Nanobody substitutions against a Rhynchospora dirigent protein

The target is a dirigent protein from Rhynchospora, possibly a single domain of it, and the binder is a 121-residue nanobody.

Target sequence: MSTFTTTVVENKLELVLYLHHIYNGDNATQKIVVQPNGVNSFGSIVAQDWPCYNNLDVSGAKLIARAQGTHTMTSKSGALSWYNSFSLLFQDGSRFPGSTLEVKGINVTEGEWSIVGGTGEFTNAQGTIYKSTVKTMANVDIVKITIHATYKPTKAGN

Starting nanobody: QVQLVESGGGLVQPGGSLRLSCAASGILKNVYSTGWYRQAPGKQRELVARSIFMVPPGYADSVKGRFTISRDNDKSTVYLQMNSLKPEDTAVYYCNIKQQPKGKVTYEDSWGQGTQVTVSS

Co-folded model of the target and the binder:
């Protein structure tokens, strides 16, 4: 019986960002696009563009990524399960402009989203995003997201 | 669970405004949703407005554009701003807060005892 040993070289991304979640108003970072029956009902769809900064204090902070996608109310039982699917699109202020992490999960107040893929420099990415709300104001939540991803190298030093 | 007390109801003329408050007995942690319901005499309780974590606030069609839900965590208080009030808005208004264990899709509901809103000339 022969045994094969394979060495896999993987890059790691360890990154903390602060996601801005503005619920309504002219500066809202999300919008209801489908609301079939009543308030936040089964089948409701929300589009989002959540900016993510490198510092909690936006004064002087850089925009690193945008969480762009949708979340959908997918529970008929009243459990209020909002299924979130988005690309975390890295911006010019980052080391990875134009690359994405592909993210899925049910929204919970504190816990994880799953990284299920990526594009550009993050092809074959996997991992988790742990989220926790760190500041709440009248119409805004600021959510600390802690990204732990692995991905395969594409080209050395790019 | 937390104890909730509504206030700010009363008698108002059509076209008027009221601001309802819902004060919680302690620091609100792991709040998944906040909501306002109403129940008119002889009718079932209906959802009026709800804010869900990471979701834009939702409103019943009958109040959309006139009512605004908001929250002040420093005061552990949820608000309903009601503008352009109509006689059909007359009801007892109840606040609801759903709190959630970390990482779980489960909730504990807390309800207030209600505050009367009467819109009449």
């Amino acid at each position: 019986m022969s045994t094969f040993t394979t060495t896999v070289v993987e890059n790691k991304l360890e990154l903390v960002l602060y996601l801005h979640h503005i619920y309504n108003g002219d500066n809202a970072t999300q919008k209801i696009v489908v609301q079939p029956n009543g308030v936040n009902s089964f089948g409701s769809i929300v589009a989002q563009d959540w900016p993510c900064y490198n510092n909690l204090d936006v004064s002087g902070a850089k925009l690193i990524a945008r969480a762009q996608g949708t979340h959908t109310m997918t529970s008929k039982s009243g459990a209020l399960s909002w299924y979130n699917s988005f690309s975390l699109l890295f911006q010019d202020g980052s080391r990875f402009p134009g690359s994405t992490l592909e993210v899925k999960g049910i929204n919970v107040t504190e816990g994880e989203w799953s990284i299920v893929g990526g594009t550009g420099e993050f092809t074959n990415a996997q991992g988790t995003i742990y989220k926790s709300t760190v500041k709440t104001m009248a119409n805004v939540d600021i959510v600390k997201i802690t990204i732990h991803a692995t991905y395969k190298p594409t080209k050395a030093g790019n | 669970q937390v104890q909730l007390v509504e206030s700010g109801g009363g008698l108002v003329q059509p076209g008027g405004s009221l601001r309802l408050s819902c004060a919680a007995s302690g620091i609100l942690k792991n709040v998944y949703s906040t909501g306002w319901y109403r129940q008119a005499p002889g009718k079932q309780r209906e959802l009026v407005a709800r804010s869900i974590f990471m979701v834009p606030p939702g409103y019943a069609d009958s109040v959309k554009g006139r009512f605004t839900i908001s929250r002040d965590n420093d005061k552990s208080t949820v608000y309903l701003q009601m503008n352009s009030l109509k006689p059909e808005d007359t009801a007892v208004y109840y606040c609801n807060i759903k709190q959630q264990p970390k990482g779980k899709v489960t909730y504990e509901d807390s309800w207030g005892q209600g505050t009367q809103v009467t819109v009449s000339s």

The site combines strand residues of the target, including H21, I32, W82 and W113, with loops around V39 and N40, G78 to S81, and N107 to E110. Numbering runs sequentially along each chain and follows no antibody scheme. All structures and binding outcomes here are computed predictions, not measurements. Each mutant is made from and compared with the reference, the best design so far, which at first is the starting nanobody.

1. What happens when V55K replaces a CDR2 valine that rests against target W82? The mutant ranks worse. The model finds no reliable placement for it, so its contacts are unknown, but a long, charged lysine is probably a poor substitute for a compact nonpolar group beside the tryptophan.

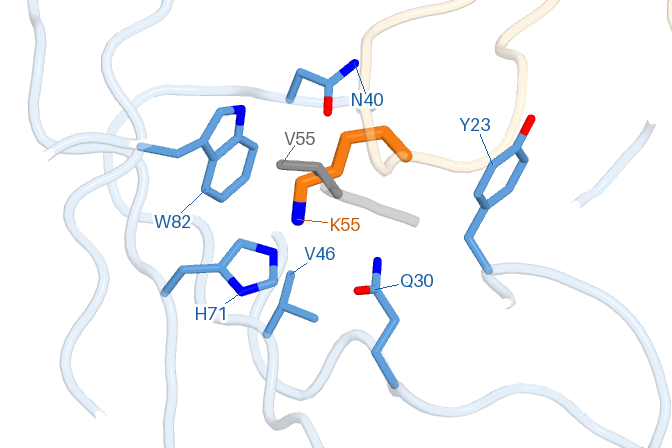
V55K is shown near target Q30, V46, H71 and W82, with the old side chain gray, the new one orange and target residues blue. Dashes in these pictures mark polar contacts in a single prediction; the text follows the consensus of the predictions, so the two can differ.

2. Binder P57, also in CDR2, only grazes target Y23, N24, I32 and N40; how does P57G fare? It is computed to be unfavorable, and its binding position is uncertain. Such light contacts explain little. Proline restricts the backbone while glycine frees it, so the loop may lose its shape.

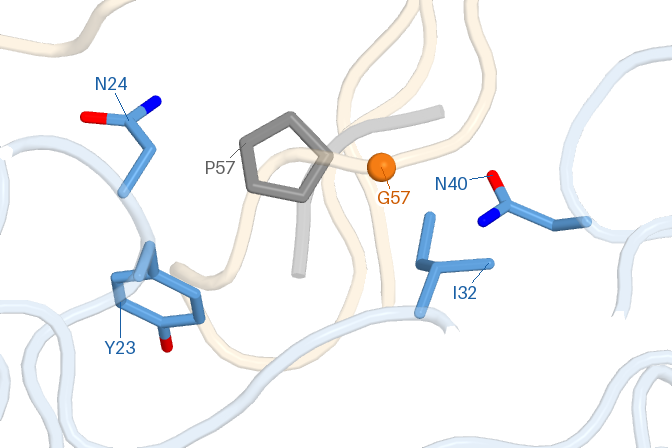
P57G, laid onto the earlier design's pose, is shown with target Y23, N24, I32 and N40.

3. In CDR1, Y32 lies against target L80 and T109 and hydrogen bonds to the L80 backbone; what does Y32H do? This mutant ranks worse, with no dependable model of the complex. Histidine is smaller and more polar than tyrosine and may cover the target leucine less well.

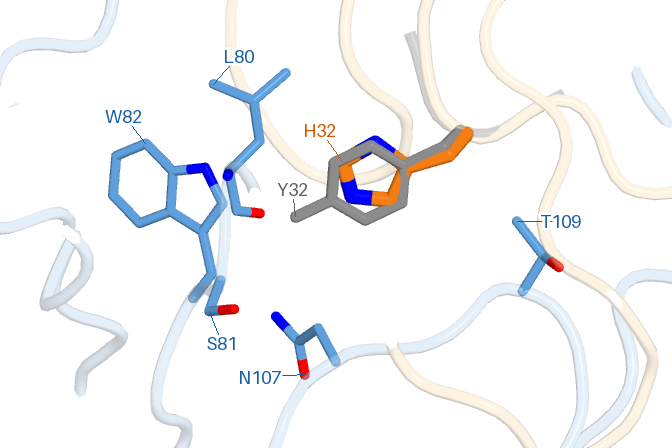
Y32H is shown with target L80, W82 and T109.

4. What follows from G103S, at a CDR3 glycine whose backbone hydrogen bonds to that of target E110? The substitution is computed to be favorable. Serine keeps the backbone bond and adds a hydrogen bond to target E112, a plausible source of the gain. Elsewhere, the backbone of binder M54 gains a bond to target Y23, while binder K102 loses its salt bridge to E110. G103S enters the reference.

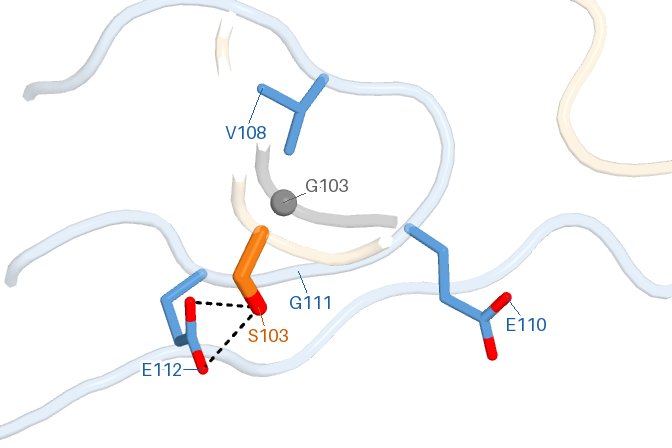
G103S is shown with target E110, G111 and E112.

5. CDR3 residue Y107 sits against target A79 and L80 and hydrogen bonds to the L80 backbone; what is the effect of Y107F? The mutant ranks worse and cannot be placed with confidence. Phenylalanine lacks only the hydroxyl, which suggests that this target loop wants a hydrogen-bonding partner as well as a ring.

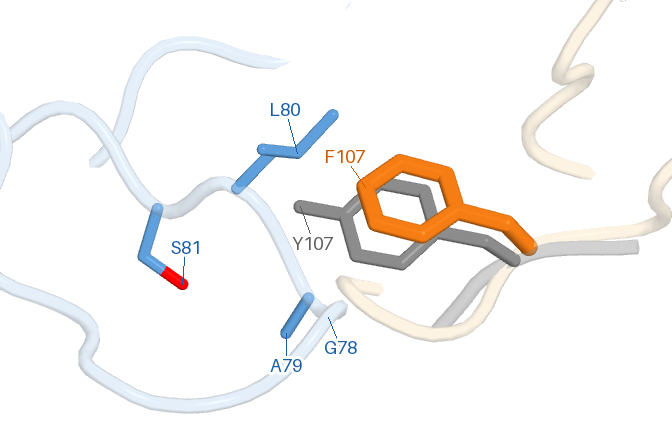
Y107F is shown with target G78, A79, L80 and S81.

6. How does R50M change matters, where the CDR2 arginine hydrogen bonds to the backbone of target V39? The mutant ranks far better. Methionine gives up that bond and settles against target L80. Binder K102 regains its salt bridge to target E110, although binder Y107 loses its contacts with L80. A flexible nonpolar chain probably suits the leucine and avoids the cost of partly burying a charge. R50M is carried forward alongside G103S.

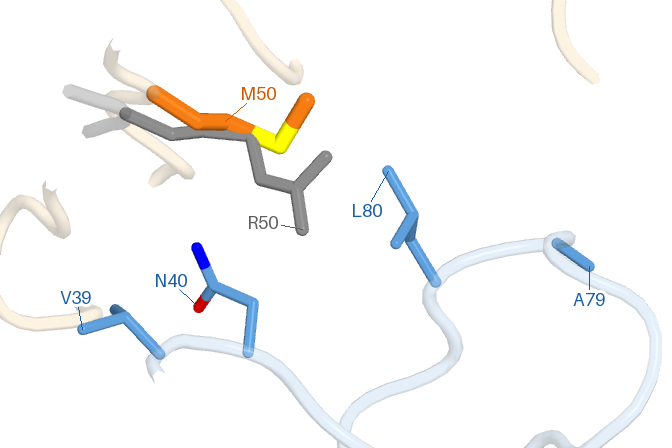
R50M is shown with target V39, N40, A79 and L80.

7. Binder I52 in CDR2 nestles against target N40, L80 and W82; what comes of I52S? It is computed to be strongly unfavorable. Serine hydrogen bonds to N40 but no longer reaches L80 or W82, and binder Y32 loses its bond to the L80 backbone. Other contacts rearrange, yet apparently nothing makes up for the missing hydrophobic bulk.

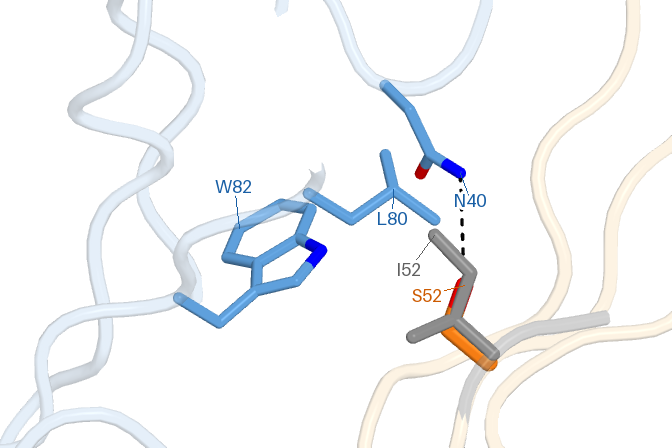
I52S is shown with target N40, L80 and W82.

8. What does P56D do to a CDR2 position seated against target Q30, I32 and V46? The mutant ranks far worse. Aspartate hydrogen bonds to Q30 and still touches I32, but leaves V46. Binder F53, M54 and P57 also lose contact with target N107, L19 and N24, respectively. A charge likely fits this largely nonpolar patch poorly, and removing the proline may disturb the whole loop.

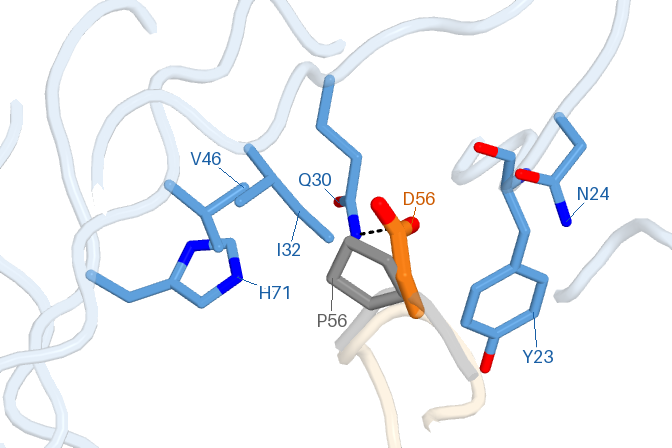
P56D is shown with target Q30, I32 and V46.

9. Binder V55 touches target W82, P57 touches target N24, and S103 bonds to target E110 and E112; how does V55L/P57Y/S103N compare? Together they are computed to be strongly unfavorable. Leucine reaches target H71 as well as W82, while tyrosine only brushes target N24 and N139. Asparagine keeps the E110 backbone bond, meets target G111 and bonds to the E112 backbone. Binder M50, F53 and M54 each lose a contact, which suggests a shifted CDR2, but no single substitution can be blamed from this mutant alone.

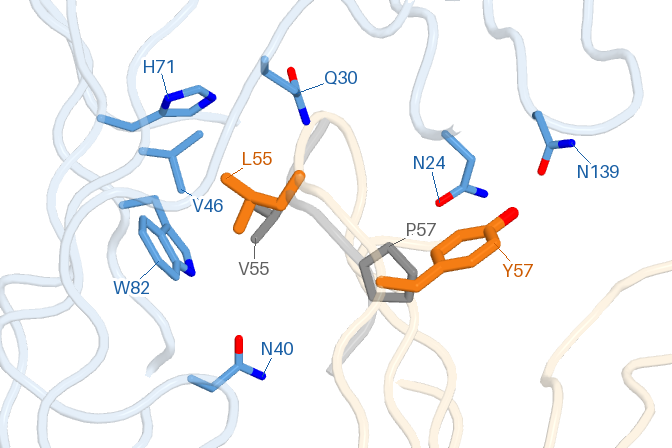
V55L and P57Y are shown with target N24, H71, W82 and N139.

10. In the current reference, binder Y32 bonds to the backbone of target L80 and touches target T109; what about Y32L? It ranks about the same, so the reference keeps its tyrosine. Leucine makes no such bond but lies against both L80 and T109, while binder M50 moves from L80 to target N40 and binder Y107 leaves target A79. Nonpolar contact seems able to stand in for the hydrogen bond, something the more polar histidine may fail to supply.

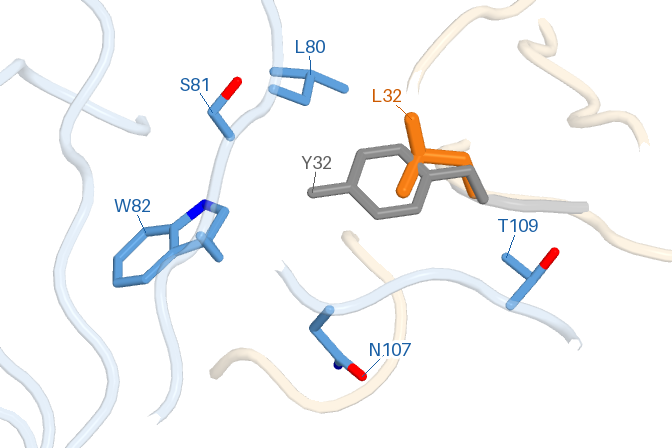
Y32L is shown with target L80, W82 and T109.

11. What results from Y32D/K104M/V105I, which changes that same tyrosine, a CDR3 lysine skimming target V108, and a CDR3 valine touching target I106? The combination ranks far worse. Aspartate sits by target L80 without the backbone bond, methionine meets I106 and V108, and isoleucine finds no lasting contact. Binder I52, K98 and K102 lose packing against target W82, L80 and E110, respectively. A charge beside L80 could be costly, though the substitutions are not separated here.

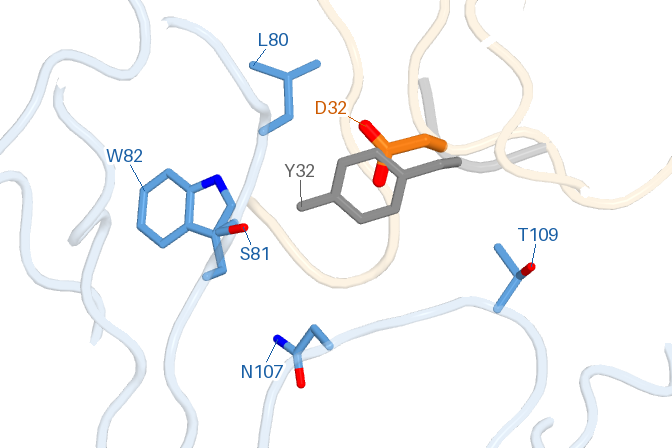
Y32D is shown with target L80, W82 and T109.

12. How does P56V fare in the spot where the binder's proline meets target Q30, I32 and V46? It is computed to be strongly unfavorable. Of these, valine keeps only I32. As with aspartate, binder F53 leaves target N107 and binder P57 leaves target N24. Because a nonpolar replacement also fares badly, the shape and backbone constraint of proline probably matter more than hydrophobicity alone.

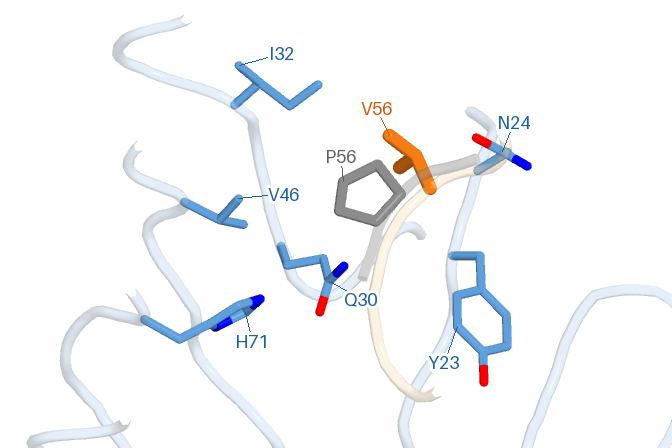
P56V is shown with target Q30, I32 and V46.

13. Binder P57 now rests against target N24; what does P57Y do by itself? The mutant ranks far worse, and the model cannot settle on how it binds. This substitution could therefore account for the result in mutant 9. With both glycine and tyrosine unfavorable, the likely role of P57 is to hold CDR2 in shape.

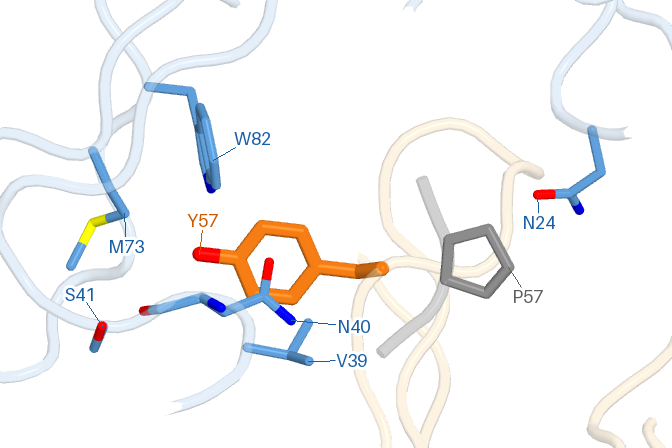
P57Y, laid onto the earlier design's pose, is shown with target N24, V39, N40 and W82.

14. The CDR2 ring of F53 lies across target N107, V108, T109 and V143; what happens with F53E? The change is computed to be strongly unfavorable and yields no trustworthy complex. Glutamate presumably cannot replace a broad nonpolar surface against the target valines.

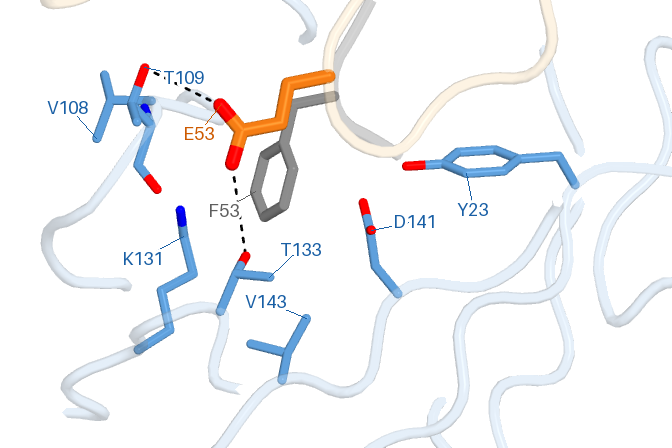
F53E is shown with target V108, T109, K131 and V143.

15. Binder N30 in CDR1 grazes target T109 and E110, Y59 in CDR2 grazes target V39, and Y107 touches target A79 and bonds to its backbone; how does N30L/Y59N/Y107H compare? This mutant ranks better. Leucine makes fuller contact with T109 and E110, while asparagine remains at the fringe, near target G38 and V39. Histidine preserves both the A79 contact and the hydrogen bond, which a phenylalanine side chain cannot form. Binder K75 takes over from N73 against target T136, and binder Y32 and F53 lose touch with target T109 and N107, respectively. The leucine's packing may help, but the credit belongs to the set, and all three substitutions join the reference.

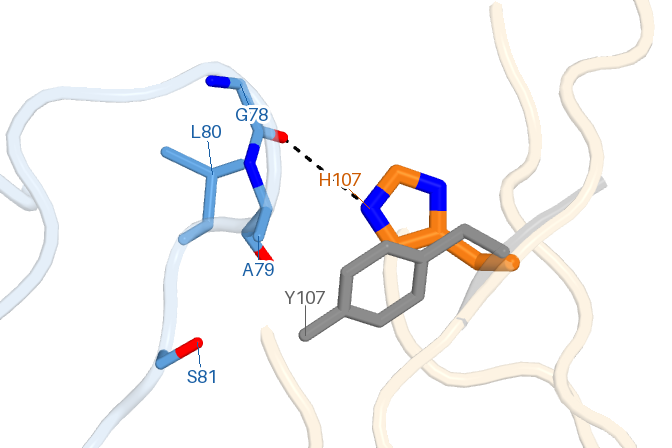
Y107H is shown with target G78, A79, L80 and S81.

16. What does S103R bring, where the binder's serine bonds to target E112 and the backbone of target E110? The substitution is computed to be roughly neutral, and serine stays. Arginine keeps the backbone bond, forms a salt bridge with E112 and lies against target Y130. The cost of desolvating and ordering a long charged chain may cancel these additions.

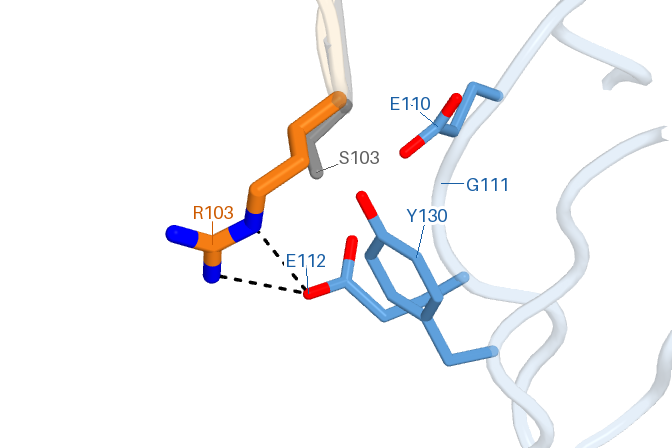
S103R is shown with target E110, E112 and Y130.

17. Binder F53 now contacts target V108, T109, K131 and V143; what is the outcome of F53N? The mutant ranks far worse. Asparagine loses both valines and makes only glancing contact with target Y23, T109, K131, T133 and D141. Binder M54 and P57 also leave target L19 and N24, respectively. Since both a charged and a neutral polar replacement are unfavorable, the large hydrophobic ring appears to be what this surface needs.

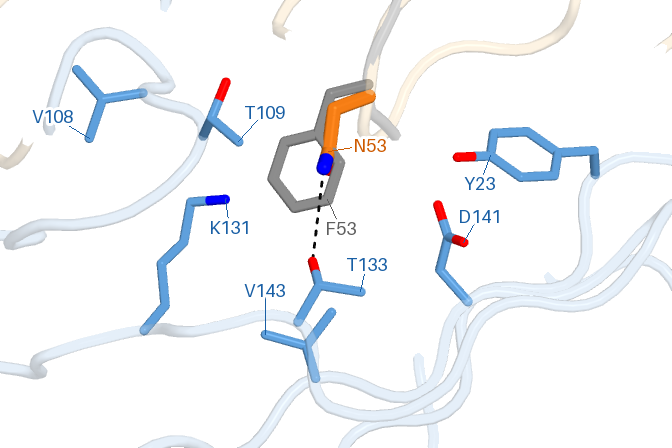
F53N is shown with target V108, T109, K131 and V143.

The best design overall is mutant 15, which carries N30L/R50M/Y59N/G103S/Y107H. It ranks far better than the starting nanobody, and its interface is predicted with confidence.

Final nanobody: QVQLVESGGGLVQPGGSLRLSCAASGILKLVYSTGWYRQAPGKQRELVAMSIFMVPPGNADSVKGRFTISRDNDKSTVYLQMNSLKPEDTAVYYCNIKQQPKSKVTHEDSWGQGTQVTVSS

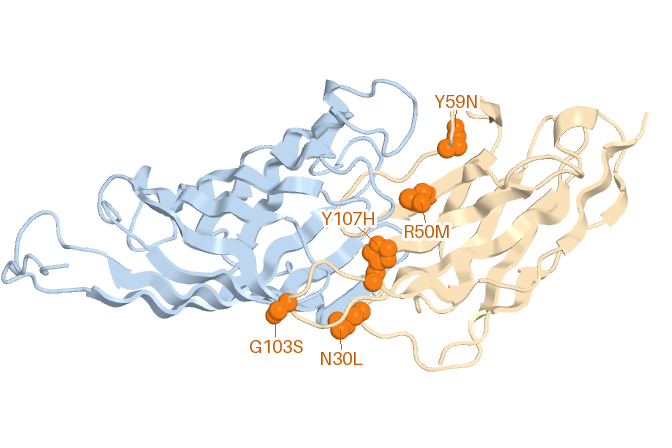
The whole final complex is shown with the target pale blue, the binder pale orange and the side chains that differ from the start as orange spheres.

For this target, the predictions favor a hydrophobic CDR2 with its shape preserved. That means methionine at binder position 50 and isoleucine at 52 against target L80, valine at 55 against target W82, phenylalanine at 53 over target V108 and V143, and prolines at 56 and 57. Binder M54 lies among target L19, H21, W50 and W113 and makes backbone hydrogen bonds. It looks central, although it is never varied, and neither are framework residues R71, N73 and K75, which reach target T136 to D141.

Around this core, the predictions favor tyrosine or leucine at binder position 32 and a hydrogen-bonding ring at 107, facing the target loop of A79 and L80. At 103 they favor a polar side chain that reaches target E112 while the backbone stays paired with target E110, and serine does as well as arginine. Leucine at 30 and asparagine at 59 are supported only in combination with histidine at 107.

The changes to avoid are polar or charged side chains in the hydrophobic CDR2 contacts, replacement of either proline, histidine at 32 and phenylalanine at 107. A new hydrogen bond gained at the cost of nonpolar packing, as in I52S and P56D, is predicted to be a poor trade.